Biochemist: The target is a C4-type zinc ribbon domain-containing protein from Lentisphaerota, possibly just one domain of it: MRDTVKLLLRLQELELIREEARILRRHDQQDKMTQLDDTQRSLREQVEEQWLHRFDGLRRSGIAVVHEFGGICQNCRMSISLGMLNRMRKGESEWICPNCGRFLLLSDEG

The starting nanobody, numbered sequentially along its chain, is: QVQLVEYGGGSVQAGGYLRLSCVASGSTSSIQLMGWYRQAPGKERELVASITSSGSTNYADSVKGRFTISRDNAKNTVYLQMNSLKPEDTAVYYCAALVVTSTIREYWGQGTQVTVSS

Here is the predicted structure of the unmutated complex.
């Protein structure tokens, strides 16, 4: 689950960079945009379809992947029980916030 | 709403260094990207460097290796360390942020002058 969430975070980051280019910059860099498209395509091929589908759905309403710090989802700000975090870290539960449904990149120390 | 304030601009000699900071305040929880953009007289505004909330960076080719962007999430502050400054770096430097919710909105600071004399 950690590898899948890291790939999804990378996809989200590339989408943000594309939006940054569209919104904040006047100078185009067409070669870099083509490289971004190629990288995005390659990353999407590495993620199972079910997770891509969820990711794309969440992205329509904002951020799809966030960090967990101190047992707190950084999207919805709700706490996640220690029992649930332990199950996620052991691979017994998906790395998804039980409250807001975003993907979680779990911290190592909390 | 988000307010951005730039600090640290000034005049230096070529080869010198400066560190800019940009402090965000207001509704900062949905800021997903912050960055530095510069505009010299008679030129279009251009990217200098940007950083995402997860720490991924992007640099203009003209500053790569000389400038470093970093952030302090606890302070909602983004820094630009500018080393080996050249007269061509002379510009007004603007901080900008992207706020991502169901829409994407941009916010800009007022800018800070950087002047590099030879």
């Amino acid at each position: 689950m950690r590898d899948t969430v890291k790939l999804l975070l990378r996809l989200q980051e590339l989408e943000l960079i594309r939006e940054e280019a569209r919104i904040l910059r006047r100078h185009d860099q067409q070669d870099k945009m083509t490289q971004l498209d190629d990288t995005q395509r390659s990353l999407r091929e590495q993620v199972e379809e079910q997770w891509l589908h969820r990711f794309d759905g969440l992205r329509r309403s904002g951020i799809a992947v966030v960090h967990e710090f101190g047992g707190i989802c950084q999207n919805c700000r709700m706490s996640i029980s220690l029992g649930m975090l332990n199950r996620m870290r052991k691979g017994e539960s998906e790395w998804i916030c039980p409250n807001c449904g975003r993907f979680l990149l779990l911290s190592d120390e909390g | 709403q988000v307010q951005l304030v730039e600090y640290g601009g000034g005049s230096v000699q070529a080869g010198g260094y400066l560190r800019l900071s940009c402090v965000a305040s207001g509704s900062t929880s949905s800021i997903q990207l912050m960055g530095w953009y510069r505009q010299a007289p008679g030129k279009e505004r251009e990217l200098v460097a940007s950083i995402t909330s997860s720490g991924s960076t992007n640099y203009a080719d003209s500053v790569k290796g000389r400038f470093t962007i970093s952030r302090d999430n606890a302070k909602n502050t983004v820094y630009l360390q500018m080393n080996s400054l050249k007269p061509e770096d002379t510009a007004v430097y603007y901080c900008a942020a992207l706020v991502v919710t169901s829409t994407i909105r941009e916010y800009w600071g007022q800018g800070t002058q950087v002047t590099v004399s030879s």

Structural biologist: All the structures and binding effects here are computed, not measured.

Biochemist: The first round mutates the nanobody with N58->W + A96->R + E106->D. What do the original residues touch?

Structural biologist: N58, in CDR2, grazes target I17, E20 and R25. In CDR3, A96 rests on target L24, and E106 on I23 and L24. The combination is predicted to diminish binding sharply. No reliable pose emerges, and no single mutation can be blamed.

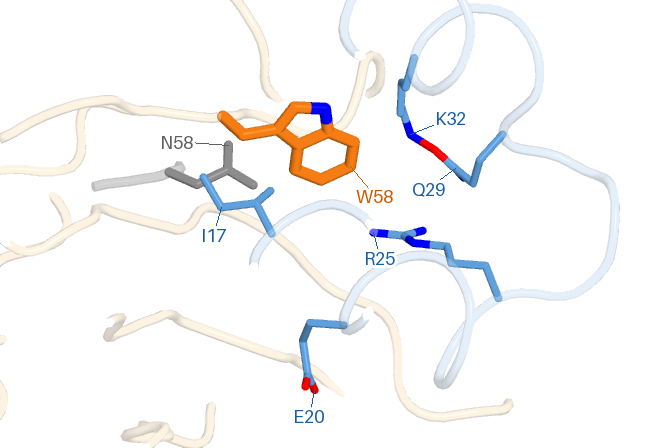
N58->W near target I17, E20 and R25, with the old side chain gray, the new one orange and target residues blue. In every panel, a dashed line is a polar contact in that particular model; the description keeps to bonds found in a majority of the models.

Biochemist: What about S56->K + L98->R + T101->M?

Structural biologist: S56, in CDR2, brushes target E13. In CDR3, L98 lies against target E20, I23 and L24, while T101 shares a backbone hydrogen bond with target G62. Predicted binding is greatly diminished, with no dependable pose. Putting a charge against the hydrophobic I23 and L24 may contribute.

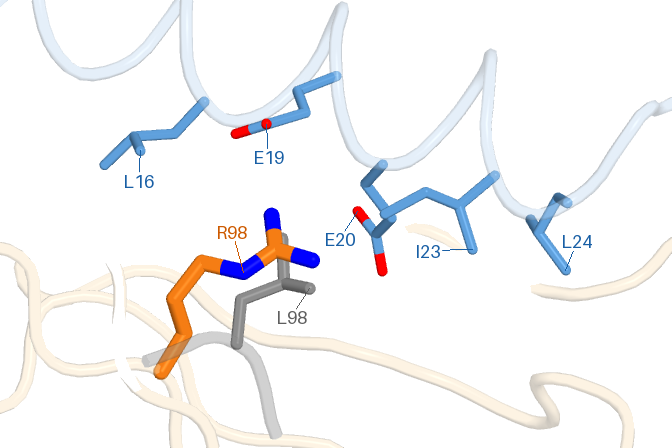
L98->R among target E19, E20, I23 and L24.

Biochemist: And S54->Y + S56->P + A96->F?

Structural biologist: S54, in CDR2, hydrogen-bonds to target E13, which S56 skims, and A96 meets target L24. These mutations are predicted to diminish binding severely. The complex becomes uncertain, perhaps because two large rings crowd the interface or proline distorts the loop.

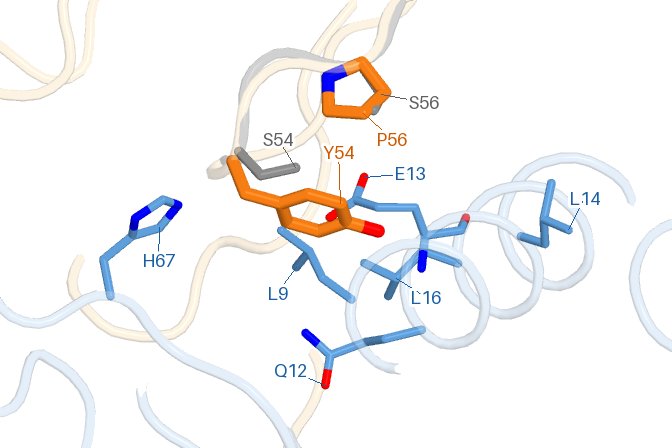
S54->Y + S56->P, overlaid on the earlier pose near target L9, E13 and H67.

Biochemist: Next comes S54->I + S56->R + L98->R.

Structural biologist: The serines sit by target E13, and the leucine covers target E20, I23 and L24. Again the prediction is steeply diminished binding, without a credible pose. Isoleucine cannot make serine's side-chain hydrogen bond, but either arginine could also be responsible.

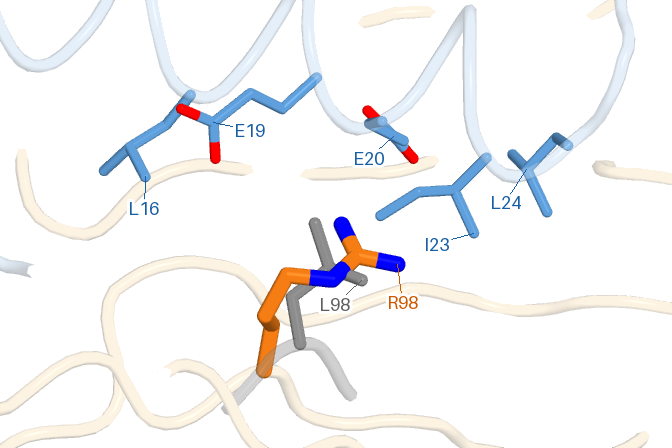
L98->R beside target L16, E20, I23 and L24.

Biochemist: What does S56->R do alone?

Structural biologist: S56 makes only glancing contact with target E13, yet replacing it is predicted to diminish binding drastically. There is no trustworthy pose to explain why. A nearby glutamate evidently doesn't guarantee a useful salt bridge.

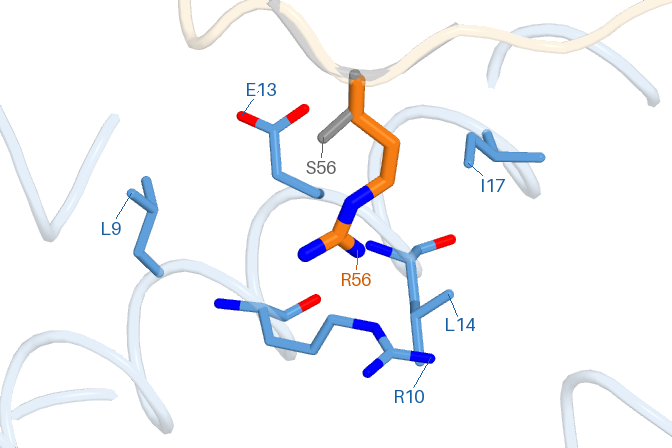
S56->R, overlaid on the earlier pose near target R10, E13 and I17.

Biochemist: How about S54->E + S56->N + I104->K?

Structural biologist: Both serines face target E13, S54 with a hydrogen bond, and I104 in CDR3 leans on target E19 and I23. The set is predicted to diminish binding. N56 hydrogen-bonds to target E13, E54 to target H67, and K104 forms a salt bridge with target E19. However, E54 is close to the negative E13, and K104 leaves I23 and approaches the target's positive R22. Repulsion and lost packing may outweigh the gains.

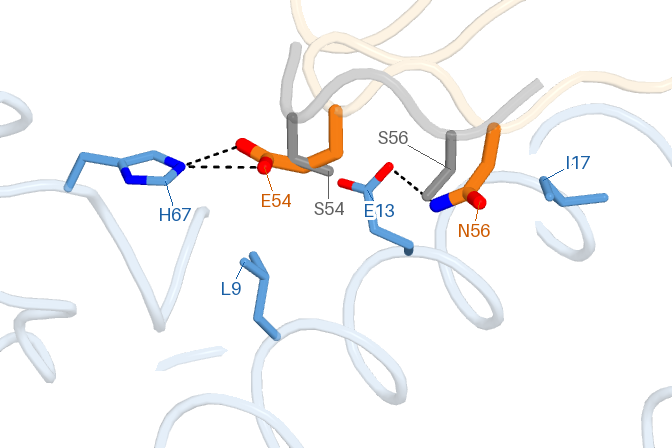
S54->E + S56->N near target L9, E13 and H67.

Biochemist: Then S50->N + N58->D + E106->D?

Structural biologist: S50 in CDR2 just reaches target E20, N58 grazes target I17, E20 and R25, and E106 contacts target I23 and L24. Binding is predicted to diminish greatly, and no clear pose remains. D58 might repel E20, though its effect isn't isolated.

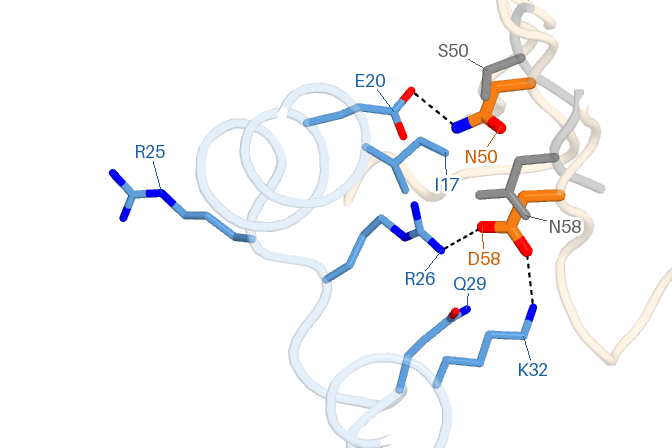
N58->D + S50->N near target I17, E20 and R25.

Biochemist: What happens with Q32->N + S54->G + S102->A?

Structural biologist: Q32, in CDR1, nestles against target L16 and I63. S54 bonds to target E13, and S102 in CDR3 skims target R60 and S61. Predicted binding is essentially unchanged, so the starting design remains the incumbent. N32 keeps both contacts, G54 loses the hydrogen bond, and A102 gains a backbone one with target S61. Gains and losses may cancel.

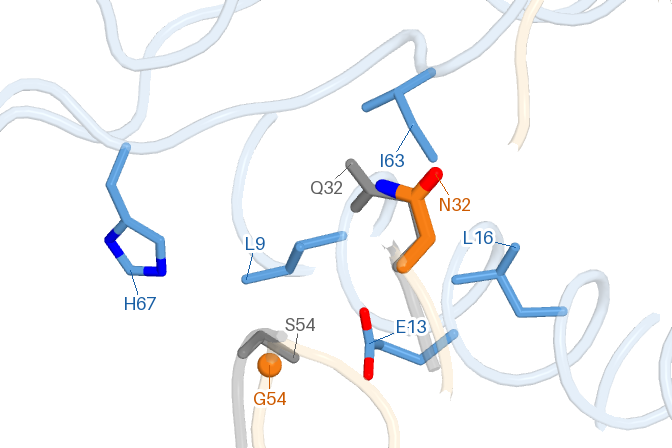
Q32->N + S54->G near target E13, L16 and I63.

Biochemist: And A96->K by itself?

Structural biologist: The alanine's methyl group rests on target L24. Lysine is predicted to diminish binding heavily, leaving no convincing pose. Arginine and phenylalanine here also appeared in designs with large predicted losses, so I infer that there is little room.

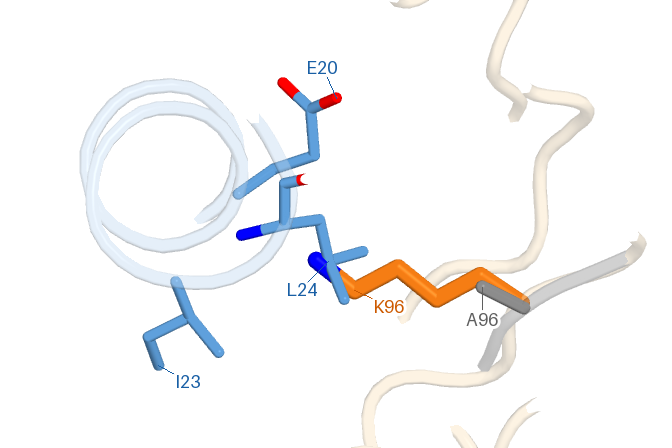
A96->K, overlaid on the earlier pose beside target E20, I23 and L24.

Biochemist: What about S56->Y?

Structural biologist: This is the serine that brushes target E13. Tyrosine is predicted to boost binding, and this design becomes the incumbent. The ring lies across target R10, E13, L14 and I17. Nanobody S50 gains a hydrogen bond to target E20 and N58 settles against I17, although T52 loses E13 and L98 loses I23. A broad, uncharged ring probably covers this partly hydrophobic stretch of helix better than serine does.

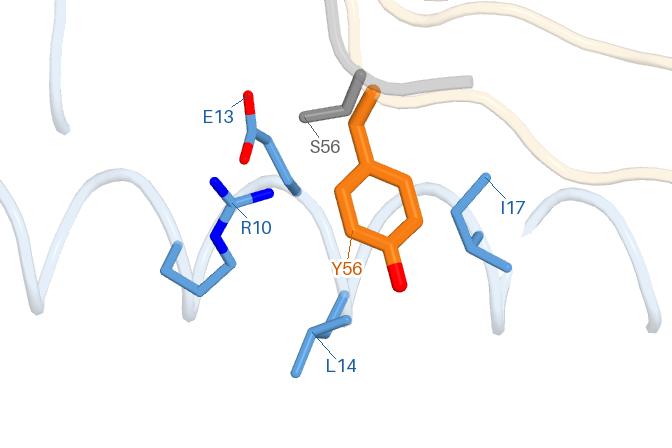
S56->Y against target R10, E13, L14 and I17.

Biochemist: On that incumbent, what does Y56->N + L98->F + V100->I do?

Structural biologist: Y56 has the contacts I just described, L98 touches target E20 and L24, and V100 in CDR3 meets target G62 and I63. Together the mutations are predicted to boost binding further, giving a new incumbent.

The pose shifts. N56 hydrogen-bonds to target E13, as T52 does once more. F98 spreads over target E19, E20 and I23, and I100 reaches target Q12, L16 and I63, while T101 loses its backbone bond to G62. Fuller hydrophobic packing and more bonds to E13 plausibly make up for the tyrosine, but I can't divide the credit.

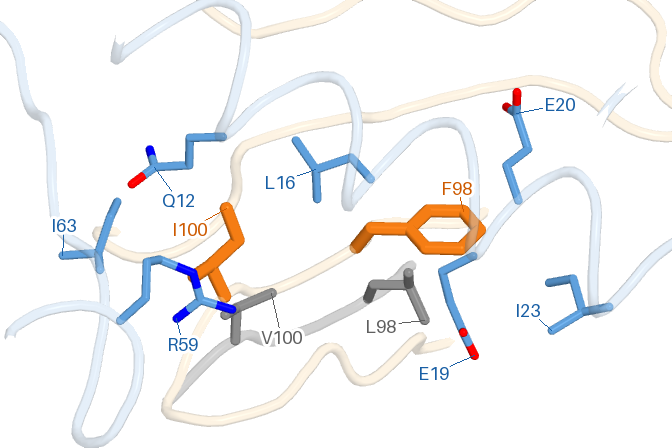
V100->I + L98->F among target Q12, L16, E19, E20, I23 and I63.

Biochemist: From there, N56->H?

Structural biologist: N56 donates a hydrogen bond to target E13. With histidine, predicted binding diminishes sharply and the pose is unresolved. Its geometry may not suit that bond. Size alone is a poor explanation, since tyrosine fitted the earlier pose.

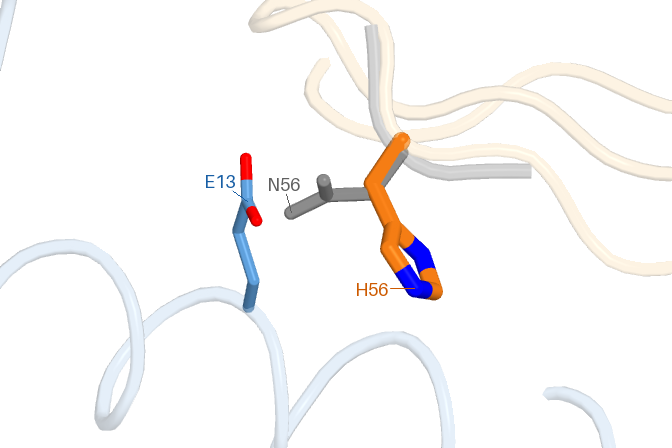
N56->H, overlaid on the earlier pose next to target E13.

Biochemist: And T52->E?

Structural biologist: T52, in CDR2, both touches and hydrogen-bonds to target E13. Glutamate is predicted to diminish binding substantially, and no reliable pose is found. It likely replaces a hydrogen-bond donor with a charge that repels E13.

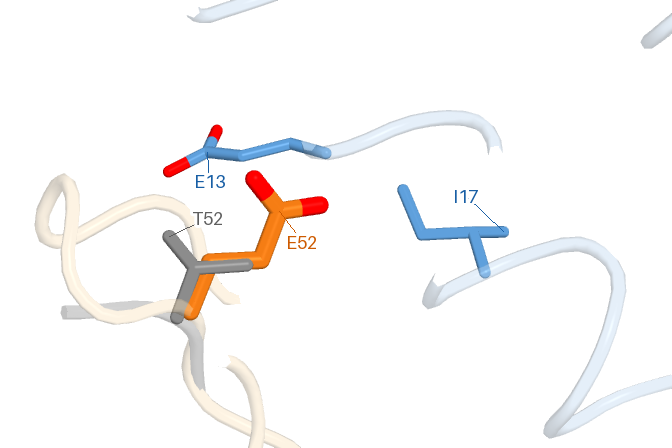
T52->E, overlaid on the earlier pose near target E13 and I17.

Biochemist: How does T101->I fare?

Structural biologist: In the incumbent, T101 makes a backbone hydrogen bond to target R59. Predicted binding stays about level, and the mutation isn't carried forward. I101 only grazes target R59, G62 and I63, suggesting that little depends on this side chain.

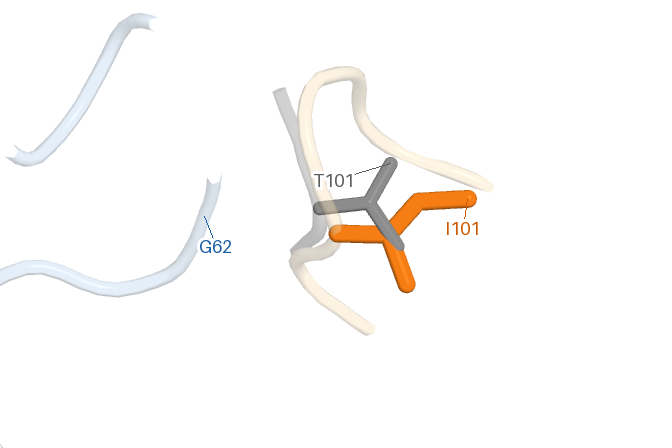
T101->I beside target G62.

Biochemist: Next is S102->H + I104->A + E106->K.

Structural biologist: S102 rests on target S61, and I104 on target E15, L16 and E19. E106 touches target I23 and lies near the like-charged E19. The prediction is strongly diminished binding, with no dependable pose. Losing isoleucine's packing is one possible cause among the three changes.

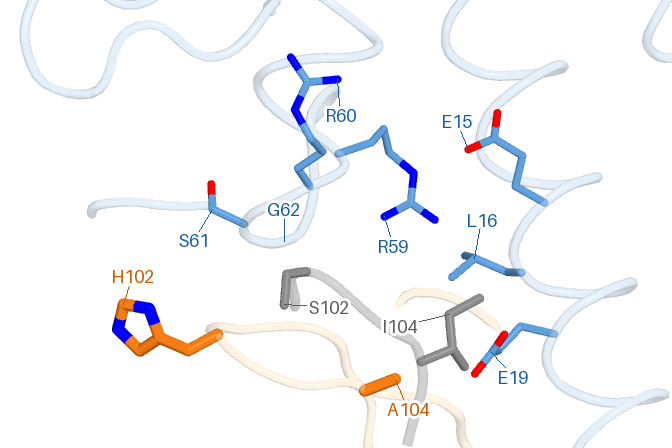
I104->A + S102->H near target E15, L16, E19 and S61.

Biochemist: What about N58->H alone?

Structural biologist: N58 now makes only slight contact with target E20. Even so, histidine is predicted to diminish binding severely. No credible pose results, and the old contact doesn't explain such sensitivity.

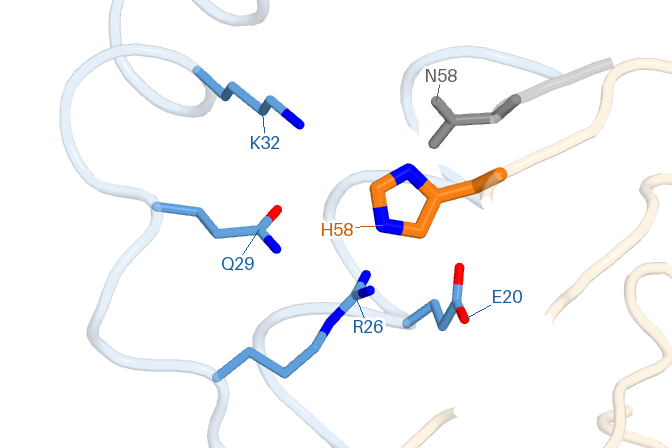
N58->H near target E20, R26, Q29 and K32.

Biochemist: And Q32->Y + N56->R + N58->K?

Structural biologist: Q32 sits against target L16 and I63, N56 bonds to target E13, and N58 skims target E20. This trio is predicted to diminish binding steeply, leaving the pose uncertain. Arginine at 56 was already unfavorable in the starting design, but the other two may contribute.

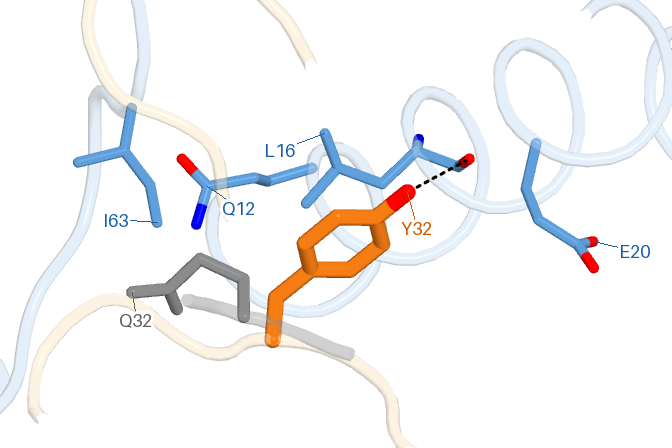
Q32->Y near target Q12, L16 and I63.

Biochemist: What does S54->T + N56->G + F98->L give?

Structural biologist: S54 and N56 each hydrogen-bond to target E13, and F98 covers target E19, E20 and I23. Binding is predicted to diminish. In a shifted pose, T54 keeps the bond and adds target L9 and V66, but G56 hardly reaches E13. L98 retains the ring's partners and adds L24. Meanwhile, nanobody S50 loses its bond to target E20, and I100 loses Q12 and L16. Those losses may explain the decline.

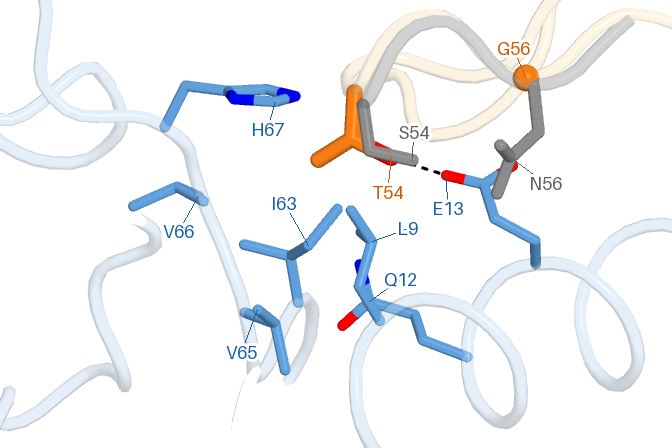
S54->T + N56->G near target L9, E13 and V66, with the old binder overlaid on the new pose.

Biochemist: And F98->L + S102->Y + E106->R?

Structural biologist: F98 lies on target E19, E20 and I23, S102 on target S61, and E106 on target I23 near E19. These changes are predicted to diminish binding. R106 forms a salt bridge with E19 and Y102 keeps S61, but L98 touches only L16 and E19. Framework Y37 also loses its hydrogen bond and packing with target E20. The salt bridge apparently can't offset the looser hold around E20.

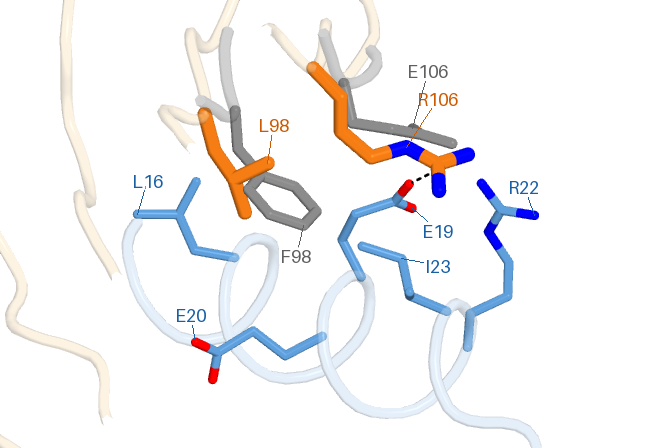
F98->L + E106->R near target L16, E19, E20 and I23.

Biochemist: Which design comes out best overall?

Structural biologist: The incumbent carrying S56->N + L98->F + V100->I relative to the start. It is predicted to boost binding greatly over the starting design, with moderate confidence in the interface. Its sequence is: QVQLVEYGGGSVQAGGYLRLSCVASGSTSSIQLMGWYRQAPGKERELVASITSSGNTNYADSVKGRFTISRDNAKNTVYLQMNSLKPEDTAVYYCAAFVITSTIREYWGQGTQVTVSS

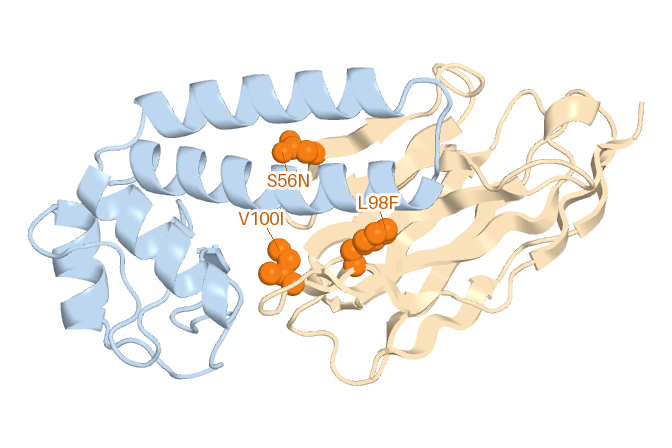
The final complex, with the target pale blue, the nanobody pale orange and side chains that differ from the start as orange spheres.

Biochemist: So what does this target want from a binder?

Structural biologist: The predictions favor neutral hydrogen-bond donors around two glutamates on the target helix: nanobody T52, S54 and N56 for E13, and Y37 and S50 for E20. Tyrosine at 56 offers an alternative through packing.

They also favor hydrophobic side chains along that helix. Nanobody F98 covers target E19, E20 and I23, while I100 spans Q12, L16 and I63, and I104 meets E15, L16 and E19. Nanobody Q32 and L33 complete the packing around L16. Phenylalanine at 98 and isoleucine at 100 are supported as part of a combination, never singly.

Keep position 96 small and 58 as asparagine. Avoid acidic residues facing target E13, and arginine or histidine at 56. Although this surface is acidic, every design that adds lysine or arginine is predicted to diminish binding, even when a salt bridge forms.